# Tuning a helical minibinder against an HTH luxR-type protein

The target, an HTH luxR-type domain-containing protein (possibly one domain of it) from an unclassified Frigoribacterium: MTPTQAQILVELSRGQSYDTIGQRLYLAPTTVAYHVAKLQAKFRVPNRAALVAAAFVFGILAGDQWPIEASGLLHATLAEPCDDALDASTS

The starting binder, 77 residues long: MDEEEEKLLKIAVKLGRKLLRYRRIIRNTDDPEVKRRVLNRLLRLIDEMAKENKSEDANFVFRLFKRELEKMFREIR

Folding the sequences together gives this model.
Amino acid sequence: MTPTQAQILVELSRGQSYDTIGQRLYLAPTTVAYHVAKLQAKFRVPNRAALVAAAFVFGILAGDQWPIEASGLLHATLAEPCDDALDASTS
Amino acid sequence: MDEEEEKLLKIAVKLGRKLLRYRRIIRNTDDPEVKRRVLNRLLRLIDEMAKENKSEDANFVFRLFKRELEKMFREIR
């Protein structure tokens, strides 16, 4: 998986539109869609939700995994706080 | 339509975040009963969501998470 595709996957898992992803990565939205389709084929998933699910299951999006964040994500968890209404409760 | 896919995407994100948190809990405990309790909680949530979301696309998402949970259950032994 290319660094660009990893970045797209991270943004997709945040619910970003293809337009927003393209603006952040300097890609046309159609190029973003192309990469998403290739990722779906690579992981054999039928849709974006399944792609995101696979990313979590395979540890691509885990911050506590291998040095995955070095694969072009760099500091993909951003310097900002966590996502919005994150359910960090311990129950 | 788009509403269904958007809902399923939110479900996938929610389950994924819980999976990451629960993996961390399991990694930090030696008590197999705590590990089973945590995994069962996530499994029950998936089963409840599967009753309300029966499309082929939803089933695929739930199957991905359930396969990972089954693997984690086997590792508890």

The binder's helices 1 and 3 lie against a largely nonpolar target helix that presents Ala49, Ala50, Val52, Ala53, Ala54, Phe56 and Val57. The target's Asn47 and Arg48 form a polar edge at one end.

All structures here are computed, and the verdicts come from predicted interface scores rather than measured affinities. Each candidate is made from the current lead, initially the starting binder, and compared with it. Mutations are always in the binder, and the residues they touch belong to the target.

## Around the target's Phe56 and Val57

Candidate 1 combines Arg23→Lys and Phe60→Met. Arg23, on helix 1, hydrogen-bonds to the backbone of target Phe56 and Val57, while Phe60, on helix 3, rests against Val45, Pro46 and Ala50. The pair is predicted to be harmless but no gain, so the lead stays. Lysine only grazes Val57, and methionine keeps just Pro46. Neither set of lost contacts seems essential.

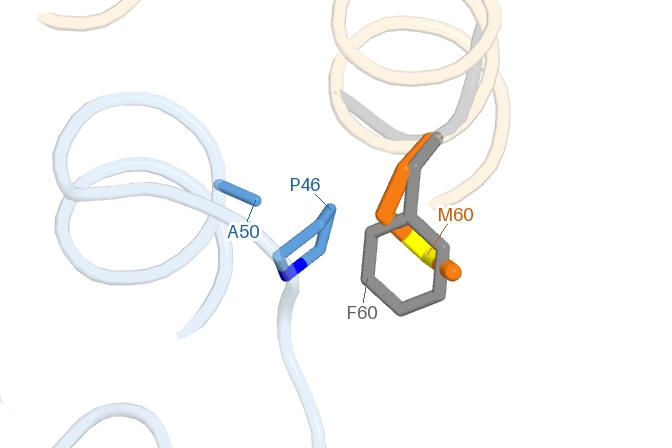
Phe60→Met near target Pro46 and Ala50, with the old binder overlaid on the new pose, the old side chain gray, the new one orange and target residues blue. Throughout, dashed lines are the polar contacts of just the one model drawn; the description keeps to bonds found in a majority of the models.

Candidate 2 brings Arg17→Tyr on helix 1 and Asp57→Ile on helix 3. The arginine brushes target Phe56, and the aspartate hydrogen-bonds to Asn47. It scores about level with the lead. Tyrosine packs against Phe56, but isoleucine can only lean on Asn47, and the shifted pose loses binder Glu5's salt bridge to Arg48. Added packing may offset the polar losses.

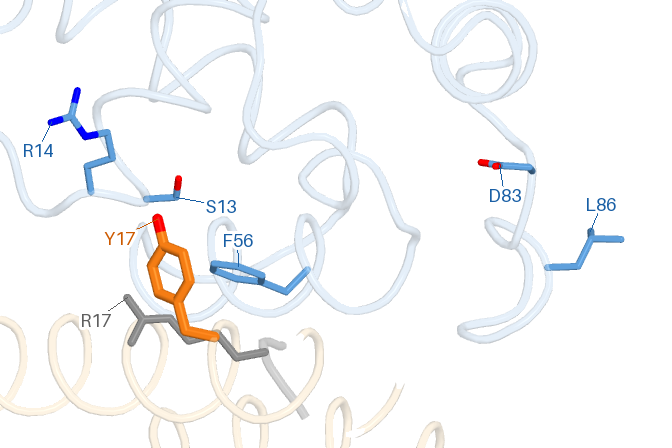
Arg17→Tyr with target Ser13, Phe56 and Leu86.

In candidate 3, Arg17→Leu comes with Glu68→Lys, at a helix 3 position that lies against target Val57. The prediction is again a tie. Leucine meets Phe56 and lysine still touches Val57, which suggests that chain matters more than charge at position 68. As the pose moves, binder Arg23 loses its bond to Val57 and binder Leu64 leaves Ala50.

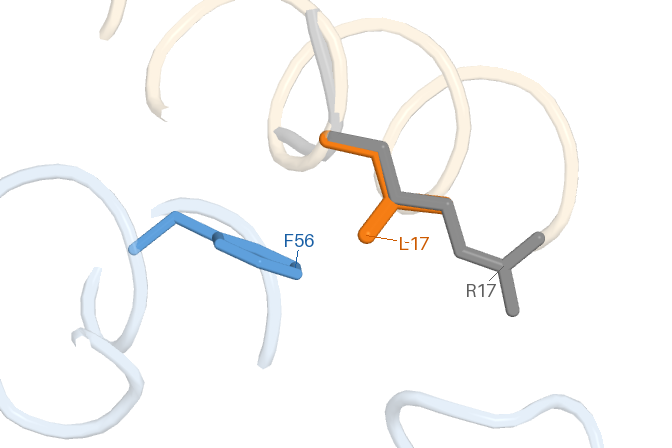
Arg17→Leu beside target Phe56, with the old binder overlaid on the new pose.

Candidate 4 alters neighbors on helix 3, Leu64→Phe and Phe65→Ile. The leucine covers target Ala50 and Ala54, and the phenylalanine covers Ala53 and Val57. No real change in affinity is expected. The new ring at 64 spreads over Ala53, Ala54, Val57 and Phe58, while isoleucine keeps only Ala53. Moving the bulk along by one residue apparently buries the patch about as well.

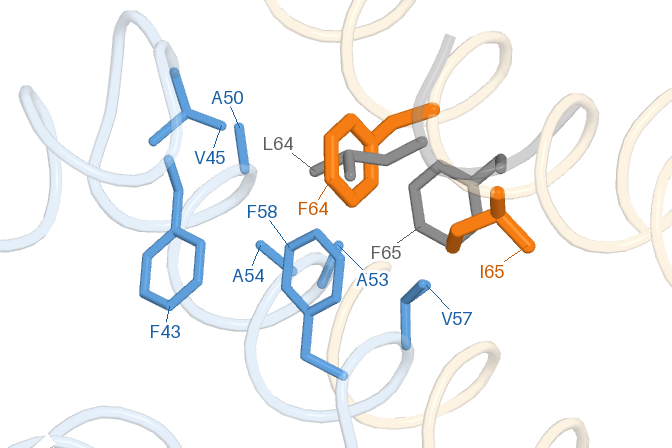
Leu64→Phe and Phe65→Ile over target Ala53, Ala54, Val57 and Phe58.

Candidate 5 carries Leu19→Ile and Arg21→Ile on helix 1. Leu19 sits against target Val57, and Arg21 just reaches Leu86 and Asp87. By the score, it is neither superior nor inferior. Neither isoleucine holds a steady contact, and the same Arg23 and Leu64 contacts slip as in candidate 3. These positions look peripheral.

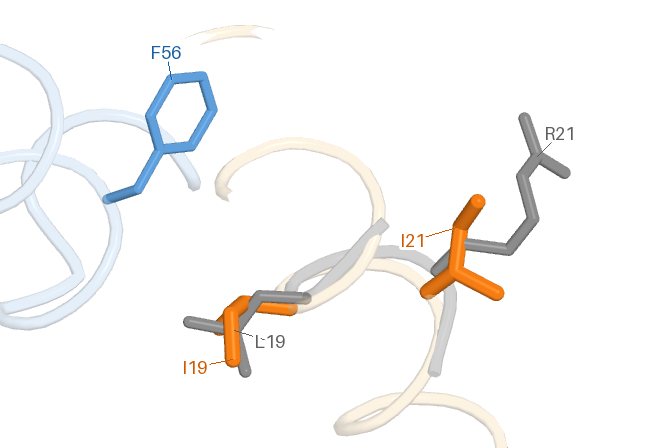
Leu19→Ile and Arg21→Ile near target Phe56, with the old binder overlaid on the new pose.

Next, candidate 6 pairs Leu20→Ile, at a helix 1 contact with target Phe56, with Leu64→Ala over Ala50 and Ala54. It comes out even in the prediction. Isoleucine keeps Phe56 and adds the target loop at Ala62 and Gly63, while alanine merely skims Val57. Either the changes cancel or position 64 contributes little.

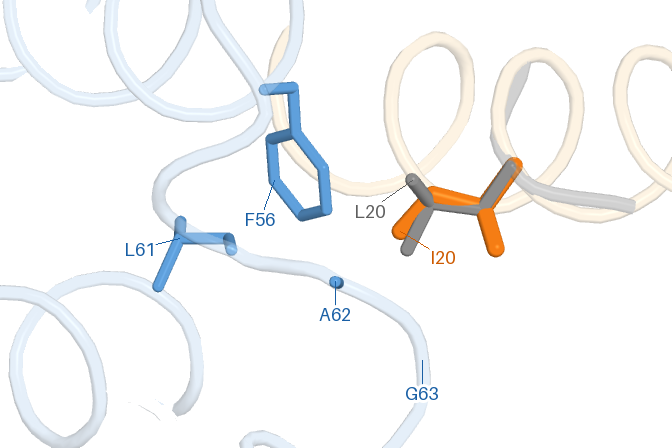
Leu20→Ile with target Phe56, Ala62 and Gly63.

Candidate 7 has Arg24→Lys, at a helix 1 position without a steady target contact, and Glu68→Tyr beside target Val57. The mutations are predicted to be harmless, with no benefit. Lys24 also stays clear of the target, tyrosine rests on Val57, and binder Arg23 loses its bond there. Acidic, basic and aromatic side chains have all made this contact from position 68, so it seems undemanding.

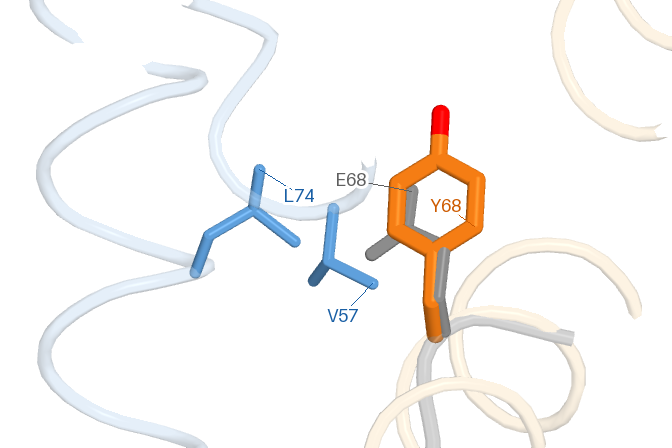
Glu68→Tyr with target Val57 and Leu74.

Candidate 8 applies Leu19→Trp and Leu64→Met to the leucines on target Val57 and on Ala50 and Ala54, respectively. It scores much like the lead. Tryptophan packs on Phe56 and Val57 and hydrogen-bonds to the Phe56 backbone, and methionine adds Ala53, while binder Arg23 again lets go of Val57. More contacts do not automatically improve the prediction.

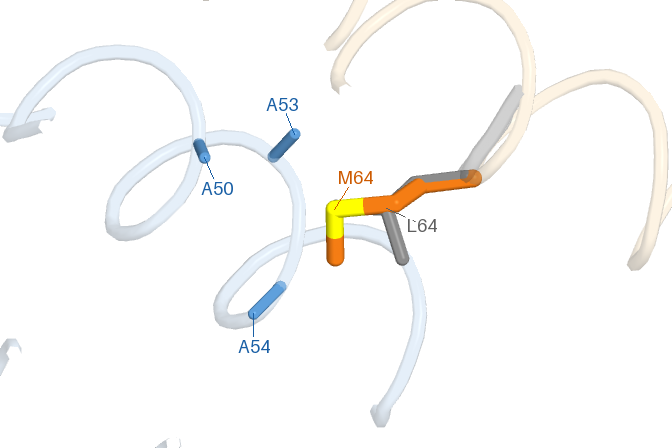
Leu64→Met over target Ala50, Ala53 and Ala54, with the old binder overlaid on the new pose.

Candidate 9 joins Arg17→Ile, at the glancing contact with target Phe56, to Phe62→Leu, a helix 3 position with no steady target contact. This one comes out ahead in the prediction and becomes the current lead. Isoleucine packs against target Trp66, while Leu62 stays off the interface. In the shifted pose, binder Ala12 moves from Ala49 to Ala53, Leu8 loosens from Ala49, and Asp57 stops packing on Asn47.

Tyrosine and leucine at position 17 packed on Phe56 in candidates that only tied, so reaching Trp66 may matter more than simply being hydrophobic. Leu62 could also be changing how the binder's helices settle, and the two effects cannot be separated.

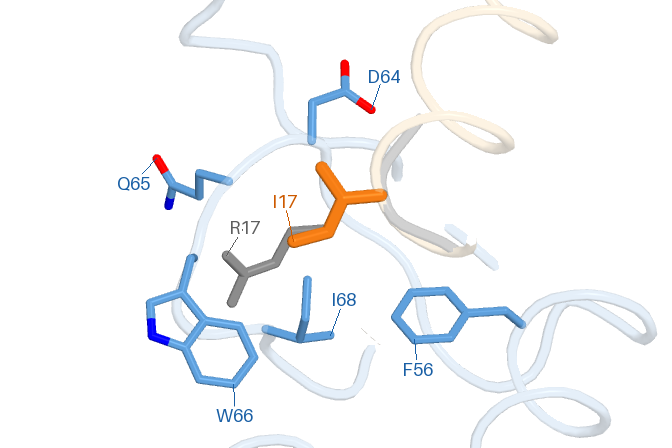
Arg17→Ile with target Phe56, Asp64 and Trp66.

## Along the target's Arg48 to Ala53

Candidate 10 introduces Ala12→Phe and Gly16→Phe, a turn apart on helix 1. Ala12 sits on target Ala53, and Gly16 lightly touches Phe56. It scores far below the lead, and the complex can no longer be modelled with confidence. The helices probably approach too closely here to admit two rings, though either mutation alone could be responsible.

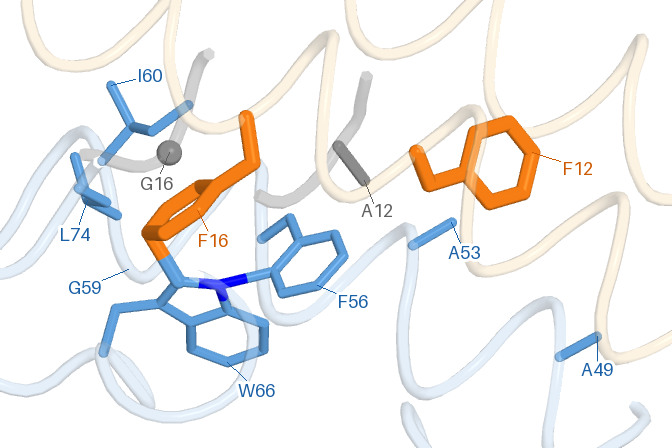
Ala12→Phe and Gly16→Phe with target Ala49, Ala53, Phe56 and Trp66.

Candidate 11 is the single mutation Leu9→Phe, where helix 1 meets target Ala49 and Val52. It is expected to reduce affinity and is dropped. The ring keeps both contacts and adds target Leu12 and Gly15, and binder Ala12 regains Ala49 as the pose shifts. Those gains do not explain the decline, although the rigid ring may fit less comfortably than leucine.

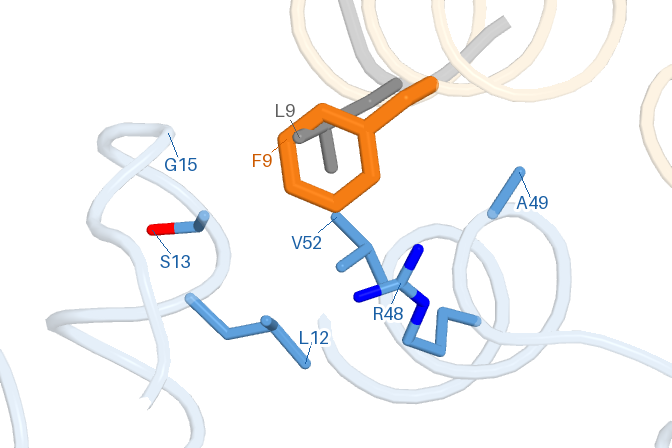
Leu9→Phe among target Leu12, Gly15, Ala49 and Val52.

Candidate 12 makes Glu5→Tyr and Arg23→Glu on helix 1. Glu5 holds target Arg48 through a salt bridge and a backbone hydrogen bond, and Arg23 bonds to the backbone of Phe56 and Val57. The result is level with the lead by the score. Tyrosine packs on Arg48 and Ala49, while Glu23 makes no steady contact. Binder Asp57 regains its packing on Asn47, and Leu9 loses Ala49. The polar links seem replaceable, perhaps because water competes for such bonds at an interface's edge.

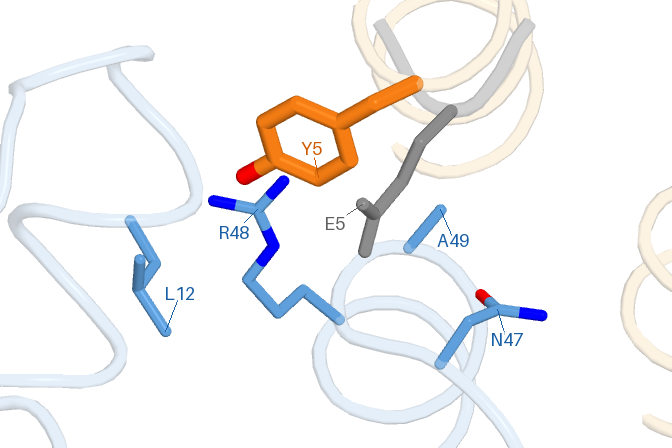
Glu5→Tyr with target Asn47, Arg48 and Ala49.

Candidate 13 changes one helix 1 residue, Leu8→Phe, which in the current lead only brushes target Ala49. The mutation is predicted to be harmful and is not kept. Phenylalanine makes no better contact, and the pose shifts, costing binder Glu5 its hydrogen bond to the Arg48 backbone. Since candidate 12 tolerated losing that bond, poorly accommodated bulk is the likelier cause.

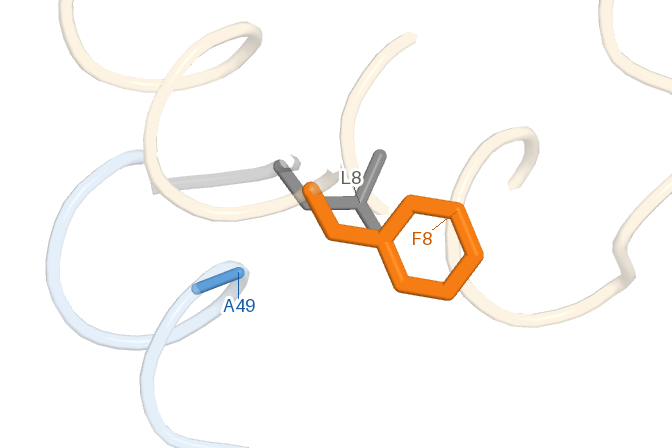
Leu8→Phe beside target Ala49.

Candidate 14 combines Leu9→Met, over target Ala49 and Val52, with Val61→Lys, where helix 3 covers Ala49 and Ala50. It comes out far behind in the prediction, with no reliable binding pose. Lysine is the natural suspect, because burying a charge against alanines is costly. Position 9 has also proved sensitive, however, so methionine may share the blame.

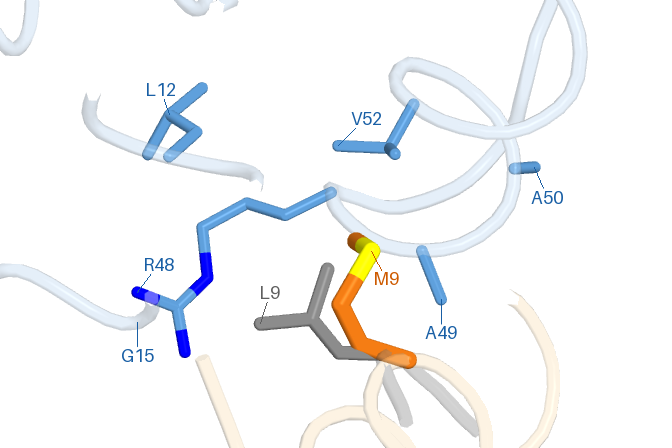
Leu9→Met near target Ala49 and Val52, with the variant overlaid on the earlier design's pose.

## The flanking loops and the alanine patch

Candidate 15 reverses a charge on helix 1 with Glu6→Arg, at a position lacking any steady target contact. It is superior by the score and takes over as the current lead. Arginine only grazes target Gly15, and binder Asp57 packs on Asn47 again after a shift in pose. The mutation stands alone and so earns the credit, but these contacts hardly explain the gain. Longer-range electrostatics is one possibility.

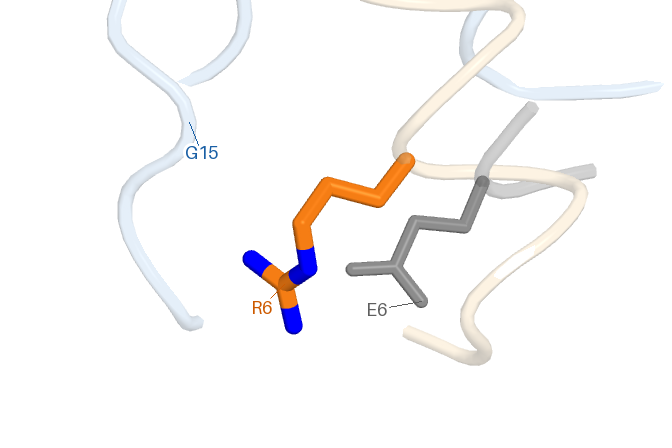
Glu6→Arg near target Gly15.

Candidate 16 carries Leu20→Tyr and Asp57→Gln. Leu20 now lies against target Phe56 and Ala62, and Asp57 hydrogen-bonds to and packs on Asn47. Predicted affinity is essentially unchanged. Tyrosine leaves Phe56 to lie on Ala62 and Gly63, while glutamine scarcely reaches Asn47. As in candidate 2, the bond to Asn47 appears dispensable.

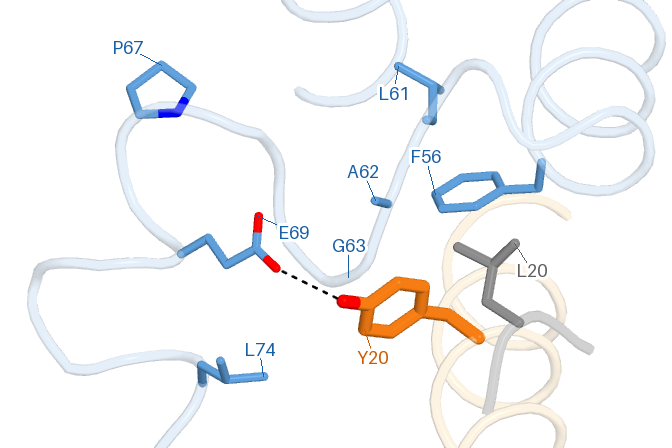
Leu20→Tyr with target Phe56, Ala62 and Gly63.

Candidate 17 shortens two helix 1 side chains, with Leu8→Ala and Leu20→Thr. Leu8 packs on target Ala49 in this lead, and Leu20 on Phe56 and Ala62. The pair scores above the current lead and replaces it. Alanine barely meets Ala49, while threonine packs on target Ala62 and Asp64 and hydrogen-bonds to the Gly63 backbone. The binder resettles, bringing its Glu5 onto Asn47, Val61 onto Ala53 and Phe65 onto Phe56, though its Asp57 stops packing on Asn47.

Isoleucine and tyrosine at position 20 reached the same loop without that bond, in candidates that tied, so a well-placed hydroxyl may help. Less bulk at position 8 may help too, consistent with phenylalanine's penalty there. Neither mutation was tested alone.

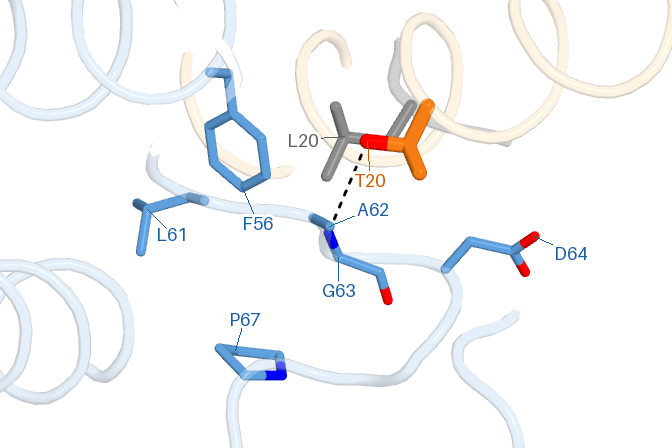
Leu20→Thr with target Ala62, Gly63 and Asp64.

Candidate 18 makes Asp57→Glu and Leu64→Ile on helix 3, where the aspartate bonds to target Asn47 and the leucine rests on Ala50. Both together are predicted to be harmless without helping, and the lead stays. Glutamate trades the hydrogen bond for packing on Asn47, and isoleucine touches Ala50 and Ala53. Both positions again look permissive.

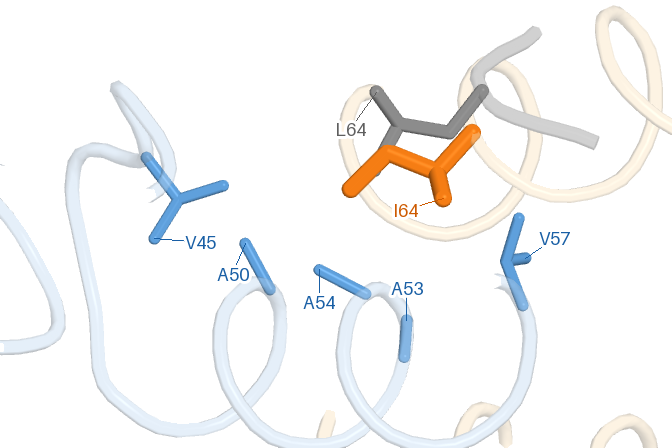
Leu64→Ile over target Ala50, Ala53 and Ala54.

## What the target wants from a binder

The best design is candidate 17, which carries Glu6→Arg, Leu8→Ala, Arg17→Ile, Leu20→Thr and Phe62→Leu. It scores far above the starting binder, and its interface is predicted with confidence.

Its sequence: MDEEERKALKIAVKLGIKLTRYRRIIRNTDDPEVKRRVLNRLLRLIDEMAKENKSEDANFVLRLFKRELEKMFREIR

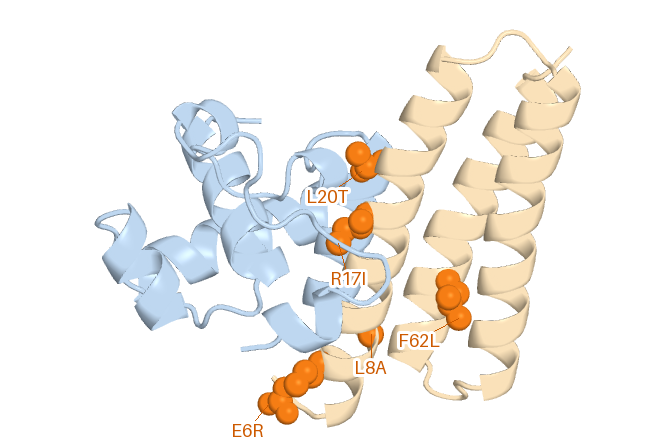
The whole final complex, with the target pale blue, the binder pale orange and the side chains that differ from the start as orange spheres.

The predictions favor a close, nonpolar fit over the target helix from Ala49 to Val57. Binder Leu9, Ala12, Val61 and Phe65 carry that core, supported by Phe60 and Leu64. Leucine is preferred to phenylalanine at position 9, and the evidence points to small residues at 12 and 16 and a compact hydrophobe at 61.

Around the core, the favored design has Ile17 against target Trp66, Thr20 bonded to the Gly63 backbone and a small residue at position 8, although each arrived with a second mutation. Arginine is favored over glutamate at position 6. In the final model, binder Lys14 and Arg24 also form salt bridges with target Asp84 and Asp64, whose value is untested. Binder positions 5, 19, 23, 57, 64 and 68 accept varied side chains with little predicted effect.

The predictions argue against phenylalanine at binder position 8 or 9, against rings at 12 and 16 together, and probably against a charge at 61. On this target, extra bulk near the alanine-rich core is a poor bet even when it adds contacts.